# Exploring a minibinder for a DUF1877 domain-containing protein

The target is a DUF1877 domain-containing protein.

Target sequence: MALTQQFARITPEYLEHCRATAADSPGAAPDWDPPPEDRLDTDWAIWGLLRYCREAAADANLITLLDRAVSGDPGADVDFLDHVEIYDGFDGPPRLLTAAAVADIARALASVDLQSVLTDLPPTTEEAAAACGFGLGFNGDVRTYLVHHFTAMREFYDGAARHGHCVIVWTD

Starting minibinder: ESYRERAIKKLARVIARYVSKEELEEFKRESETYRELGLYLGARAGLPQLAIDFFSDEELRRVYEILRRQ

The predicted pose of the binder on its target:
């Protein structure tokens, strides 16, 4: 599916390499090529989980955590990453989470009891999909879909934190 | 061009793979707002409601105009 949530975990040194390369190259190309194992696509799952959490009036700290994990932090100078080699445009340019931010997010994600969070998820696929903003015709089990992608994201952030990586997020 | 302009063009390209001109005009006739039209077009293209929620009513009107000219 197009227009999905994307993540890359990279070293701060690699980020600076991309910045320097973009500054020195025709067309401002950053020479962006993170390995597949350091990329993640969570489809629409985390955004759906956010919709459900907001509707259910979940803990504000959880909502802030999930939003930060998919939206990144404001104010970082990573405009050089707004390039067709990385991203061809939806909802905003790529955003950064520093290694320190990643460590905080990873620790917080590790403490989330997702089963407890999903207690009030409606039992039918149609109702659950509506609660998450997926719309009619969602195929499969919504709970399984949310758990799968949240678990992948938690593991992704844990790996990034263990290696001192920063994370770049965008929708594409 | 702005990231919003790119997003509008990208949504139009995705929708165009799944929606014929005849279907586009049928959905247009059935819709009271461009938001409603966008939801019909998105669903036809396999996009969740969330994808359409990222766009304003004016941006969805512009998506329709791109699709209509094709």
């Amino acid at each position: 599916m197009a227009l999905t949530q994307q993540f890359a975990r990279i070293t701060p040194e690699y980020l600076e390499h991309c910045r320097a390369t973009a500054a020195d190259s025709p067309g401002a190309a950053p020479d962006w090529d993170p390995p597949p194992e350091d990329r993640l696509d969570t489809d629409w799952a985390i955004w759906g989980l956010l919709r459900y959490c907001r509707e259910a009036a979940a803990d504000a700290n959880l909502i802030t955590l999930l939003d930060r994990a998919v939206s990144g932090d404001p104010g970082a100078d990573v405009d050089f990453l707004d390039h067709v080699e990385i991203y061809d445009g939806f909802d905003g340019p790529p955003r950064l989470l520093t290694a320190a931010a990643v460590a905080d997010i990873a620790r917080a994600l590790a403490s989330v009891d997702l089963q407890s969070v999903l207690t009030d998820l409606p039992p039918t696929t149609e109702e659950a999909a509506a609660a998450c903003g997926f719309g009619l015709g969602f195929n499969g089990d919504v709970r399984t879909y949310l758990v799968h992608h949240f678990t992948a994201m938690r593991e992704f952030y844990d790996g990034a934190a263990r290696h001192g990586h920063c994370v770049i997020v965008w929708t594409d | 061009e702005s990231y919003r302009e790119r997003a509008i063009k990208k949504l139009a390209r995705v929708i165009a793979r799944y929606v014929s001109k005849e279907e586009l005009e049928e959905f247009k006739r059935e819709s009271e707002t461009y938001r409603e039209l966008g939801l019909y077009l998105g669903a036809r293209a396999g996009l969740p409601q969330l994808a359409i929620d990222f766009f304003s009513d004016e941006e969805l009107r512009r998506v329709y105009e791109i699709l209509r000219r094709q």

Every structure and outcome here comes from prediction, and none reflects a measured affinity.

## 1. A7Q

A7Q underperforms the starting design in silico by a wide margin. In the binder's first helix, A7 rests against the target's F90. With glutamine there, no reliable binding pose emerges. A long, polar side chain probably fits poorly where a methyl group meets an aromatic ring, and the starting design remains the parent sequence.

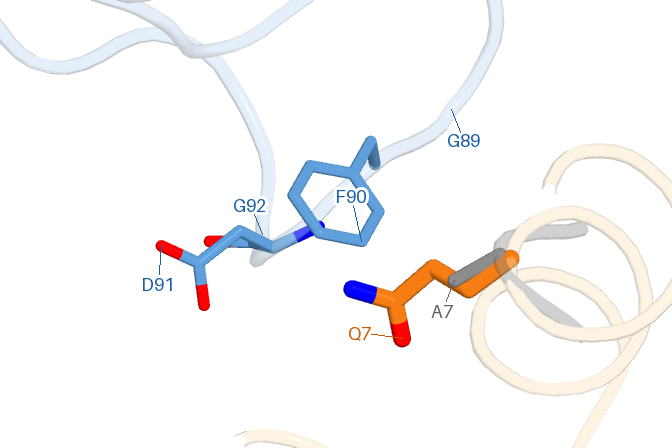
A7Q beside target G89, F90, D91 and G92, with the old side chain in gray, the new one in orange and target residues in blue. Only one of the repeated predictions is pictured each time, with dashes for its possible hydrogen bonds; a bond that most other predictions lack is treated as absent in the text.

## 2. R35Y/F54K

R35Y/F54K outperforms the parent sequence in silico. Binder position 35, in helix 3, has no stable contact with the target before or after. In helix 4, F54 lies against target W44, F90 and D91, and lysine keeps that packing while adding a salt bridge to D91. A greasy stem with a charged tip plausibly suits this mix of rings and acid, though neither swap is tested alone. Both carry forward.

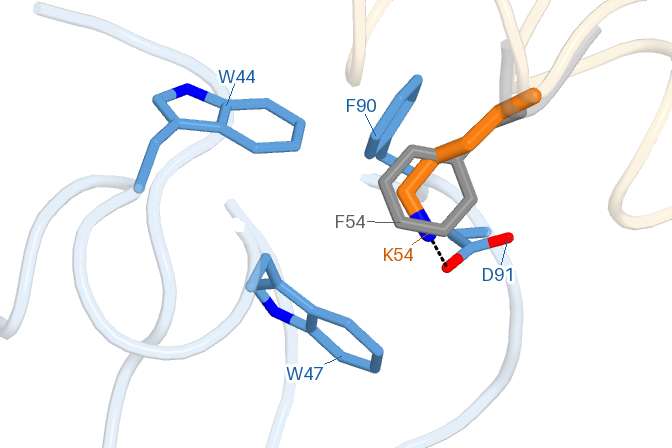
F54K with target W44, W47, F90 and D91.

## 3. K10R

K10R performs about as well as the parent sequence in silico. The binder's K10, in helix 1, touches target L3 and forms salt bridges with D88 and D172. Arginine preserves all of this and adds packing against D88. Either long, positive side chain seems to satisfy these acids, and lysine stays.

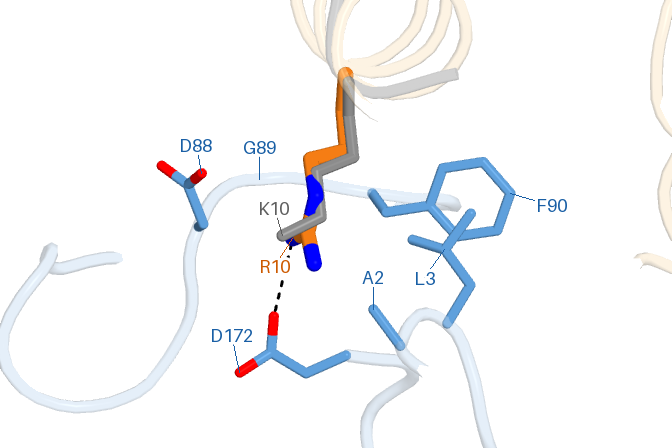
K10R among target residues including L3, D88 and D172.

## 4. G42A

The G42A mutant outperforms the parent sequence in silico. Neither glycine nor alanine at this spot in the binder's helix 3 makes lasting contact with the target, so contacts do not explain the gain. Alanine favors helices more than glycine does and may steady the binder's own fold. A42 joins the parent sequence.

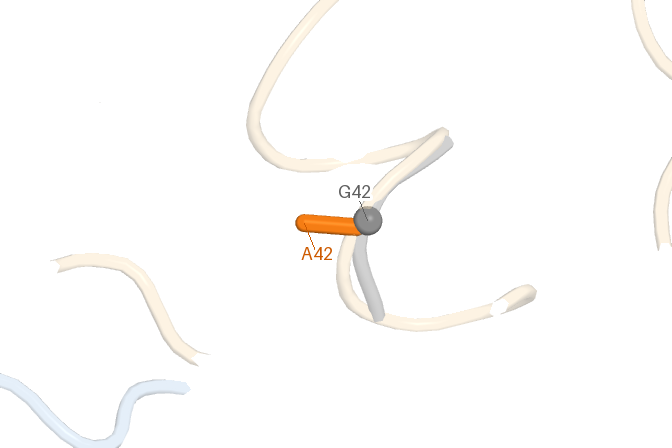
G42A, with no target residue near enough to be drawn.

## 5. A43R/L50V

In silico, A43R/L50V badly underperforms the parent sequence. The binder's A43, in helix 3, only grazes target L136, whereas arginine packs against it. L50, in helix 4, nestles among target W44, W47, R51, G133 and F134 and makes a backbone hydrogen bond to G133. Valine keeps the bond but loses W47 and F134.

Elsewhere, binder K54 picks up target W47, while binder P48 leaves target M1. Valine may be too short for this aromatic pocket, but the arginine could share the blame. Neither swap is kept.

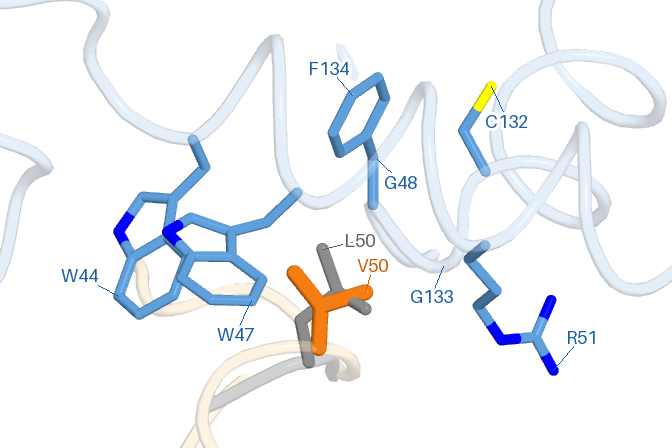
L50V with nearby target residues, including W44, W47, R51, G133 and F134.

## 6. Y3E/L50G

Y3E/L50G also underperforms heavily in silico. In the parent sequence, Y3 in helix 1 lies on target G92, and L50 fills the aromatic pocket. The mutant cannot be placed on the target with confidence. Glycine removes the pocket-filling side chain, and glutamate brings negative charge toward an acidic target loop. Either could be responsible, and both are dropped.

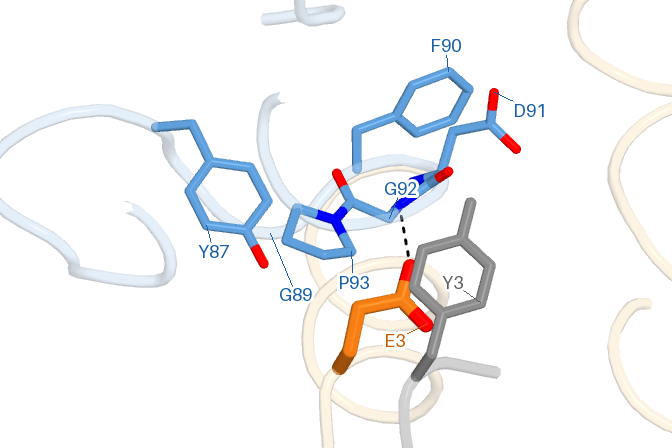
Y3E near target Y87 and the stretch from G89 to P93.

## 7. L50I

L50I underperforms the parent sequence in silico. Isoleucine retains packing with target W44, W47 and G133, along with the backbone hydrogen bond, but loses R51 and F134. The two side chains are isomers, so shape is the likely issue: isoleucine branches next to the backbone, while leucine carries its fork farther out. Leucine stays.

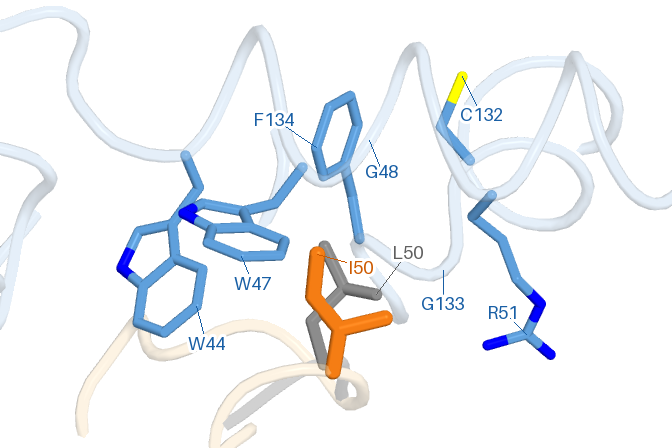
L50I with target neighbors including W44, W47, R51 and F134.

## 8. R6I

With R6I, the binder underperforms the parent sequence in silico. R6 reaches from helix 1 to form a salt bridge with target D82. Isoleucine gives that up and settles against target G89. A small nonpolar contact appears to be a poor trade for the charge pair, so R6 is retained.

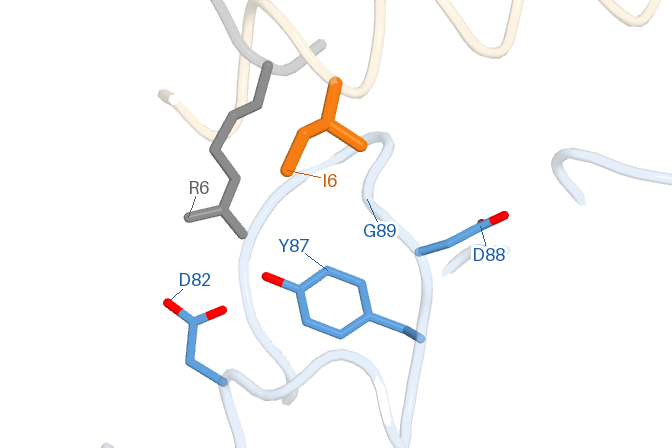
R6I with target D82, Y87, D88 and G89.

## 9. A16G/Y18R/L50I

The triple mutant A16G/Y18R/L50I underperforms in silico. Binder positions 16 and 18, both in helix 1, make no consistent target contact before or after the swaps. I50 holds on to target R51 this time but again misses F134. Since L50I is a setback on its own, it may account for the result, although glycine could also loosen the helix. The parent sequence is unchanged.

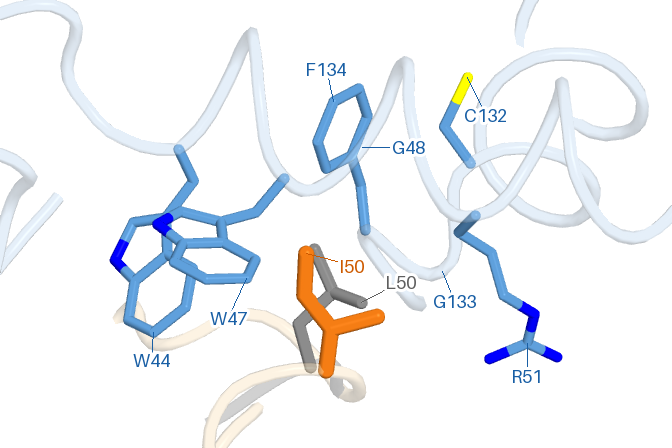
L50I in the triple mutant, with target residues including W44, W47, R51 and F134.

## 10. A7L/G46W/K54N

A7L/G46W/K54N severely underperforms the parent sequence in silico. Beforehand, binder A7 packs against target F90, and G46, in the loop after helix 3, brushes target M1 and A2. Binder K54 lies along target W44 and F90 and pairs with D91.

Afterward, there is no dependable pose to inspect. The mutant enlarges two tiny residues and removes a positive charge, so crowding and the missing salt bridge are both plausible causes. All three swaps are discarded.

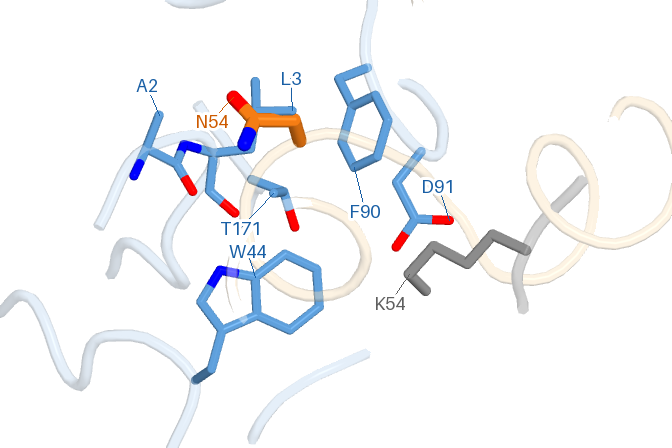
K54N laid onto the earlier design's pose, with target residues including W44, F90 and D91.

## 11. Y3N/L47M

Compared with the parent sequence, Y3N/L47M underperforms in silico. The binder's Y3 packs on target G92, but the smaller asparagine only skims D82, Y87 and P93. At binder loop position 47, methionine meets target A2 and L3 just as leucine does. That makes the lost tyrosine ring the likelier cause, though the swaps are not separated. Neither carries forward.

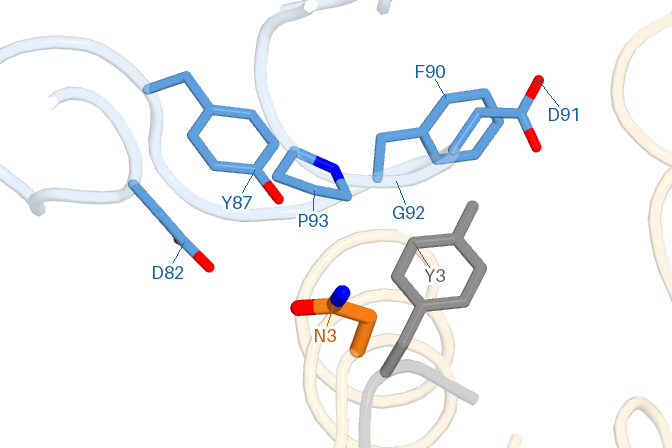
Y3N with target residues including D82, Y87, G92 and P93.

## 12. L50F

L50F underperforms the parent sequence sharply in silico. Phenylalanine keeps the backbone hydrogen bond and packs against target W44, W47, G133 and F134, losing R51. The changes spread further: binder P48 loses target M1, binder A51 loses target W44, and binder V14 shifts from target L3 to A2. The rigid ring probably fits only by nudging the rest of the binder out of place. L50 remains.

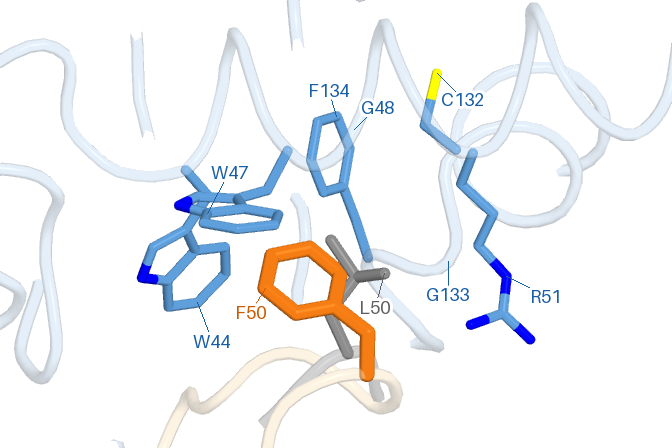
L50F amid target residues including W44, W47, R51, G133 and F134.

## 13. R6F/K10H

The R6F/K10H mutant falls far behind, underperforming the parent sequence in silico. In helix 1, phenylalanine trades R6's salt bridge with target D82 for packing on D88 and G89. Histidine still touches target L3 and hydrogen bonds to the backbone of G89, but K10's salt bridges with D88 and D172 are gone. Largely neutral rings seem unable to replace positive charges on this acidic patch, and both swaps are set aside.

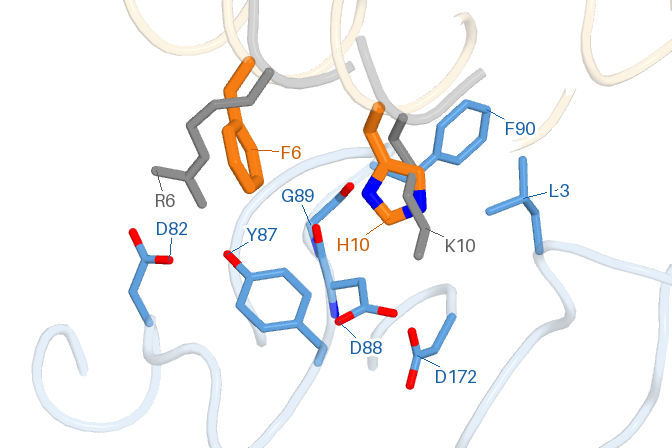
R6F and K10H with target residues including D82, D88, G89 and D172.

## 14. G46L

On its own, G46L underperforms in silico by a large margin. The binder's loop glycine lightly touches target M1 and A2, and leucine merely grazes M1. Farther away, binder V14 loses target L3 and binder K54 loses target W44. Glycine can adopt backbone angles that are costly for other residues, so a bulky replacement may distort this loop and shift the neighboring helices. The parent sequence keeps G46.

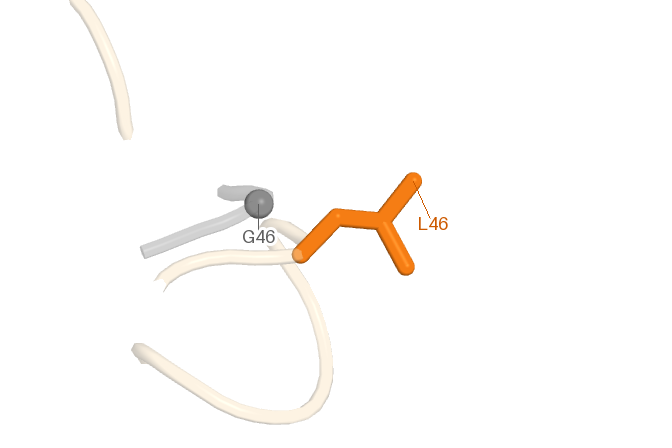
G46L, with no target residue within drawing range.

## 15. I8K/R17E/A51I

I8K/R17E/A51I outperforms the parent sequence in silico. Binder positions 8 and 17, in helix 1, have no persistent target contact in either version. In helix 4, A51 touches target W44, while isoleucine reaches target L3 and W47 instead. Binder Q49 also gains a backbone hydrogen bond to target F134.

Some packing disappears: binder L47 loses target A2, P48 loses target M1, and L50 loses target W44. The larger hydrophobe at position 51 may seat helix 4 more favorably, but the credit belongs to the swaps as a set. All three carry forward.

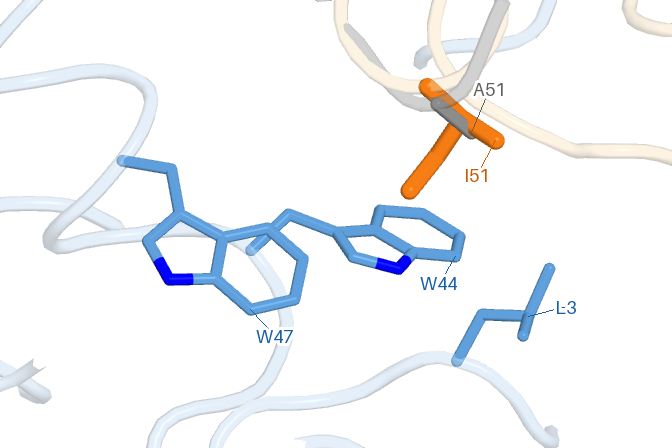
A51I with target L3, W44 and W47.

## 16. R4K/K10E/D53N

R4K/K10E/D53N strongly underperforms the new parent sequence in silico. In helix 1, R4 forms a salt bridge with target D91 that lysine fails to keep. K10E loses the salt bridges to target D88 and D172 and a hydrogen bond to the D88 backbone, and it puts a negative charge beside D88. In helix 4, D53 pairs with target R51, which asparagine hardly reaches.

Every swap breaks a charge pair, so the blame cannot be divided, though the repulsion is a natural suspect. None is adopted.

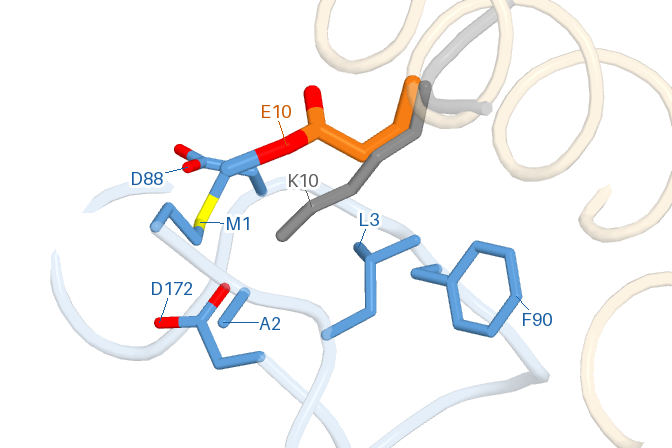
K10E with target residues including M1, D88, F90 and D172.

## 17. Y3Q/L50I

Y3Q/L50I underperforms the parent sequence in silico. The binder's Y3 now hydrogen bonds to target D82 and packs on D82, G92 and P93. Glutamine keeps most of this and adds a hydrogen bond to Y87. I50 once more loses target F134.

Binder A7 gains a backbone hydrogen bond to target G89, and binder I51 and K54 gain packing on target F90 and D91, respectively. However, binder R4 loses its salt bridge to target D91, and binder K10 and Q49 lose their hydrogen bonds to the backbone of target D88 and F134. L50I's earlier showing suggests it contributes, leaving the effect of Y3Q unclear. Both swaps are dropped.

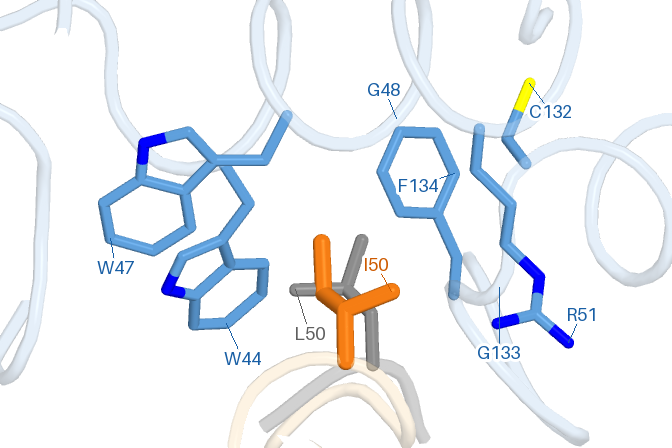
L50I in the double mutant, with target residues including W47, G133 and F134.

## What the predictions favor

The best design is mutant 15, which carries I8K/R17E/R35Y/G42A/A51I/F54K. It far outperforms the starting design in silico, and its interface is predicted with confidence.

Final sequence: ESYRERAKKKLARVIAEYVSKEELEEFKRESETYYELGLYLAARAGLPQLIIDKFSDEELRRVYEILRRQ

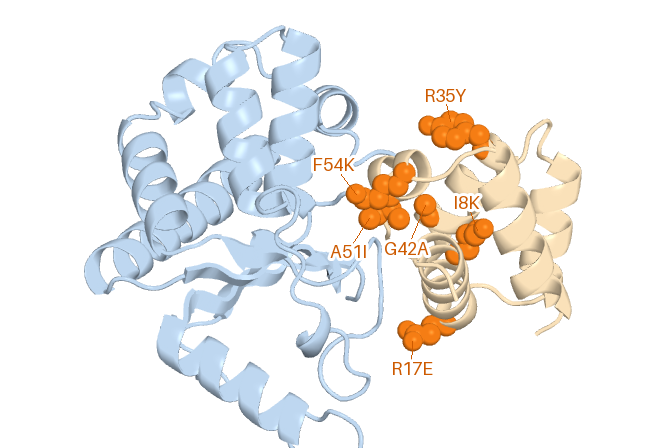
The final complex, with the target in pale blue, the binder in pale orange and side chains that differ from the start as orange spheres.

On helix 1, the predictions favor long, positive side chains facing the target's acids. Binder R4 pairs with target D91, R6 with D82, R13 with D88, and K10 with D88 and D172. Arginine serves about equally well at position 10. Beside these charges, a small alanine at binder position 7 suits target F90, and the tyrosine at position 3 covers target G92 and P93.

On helix 4, the models prefer leucine at position 50, against target W47, G133 and F134, with the backbone of binder Q49 and L50 hydrogen bonded to that target loop. The best design also sets the hydrophobic I51 against target L3 and W47, the acidic D53 against target R51, and K54 across target F90 to D91, although none of these is tested alone. Away from the interface, alanine is favored over glycine at binder position 42.

The changes to avoid, according to the predictions, are removing or reversing the positive charges at binder positions 6 and 10, adding bulk at A7 or G46, and replacing L50, even with a close hydrophobic relative.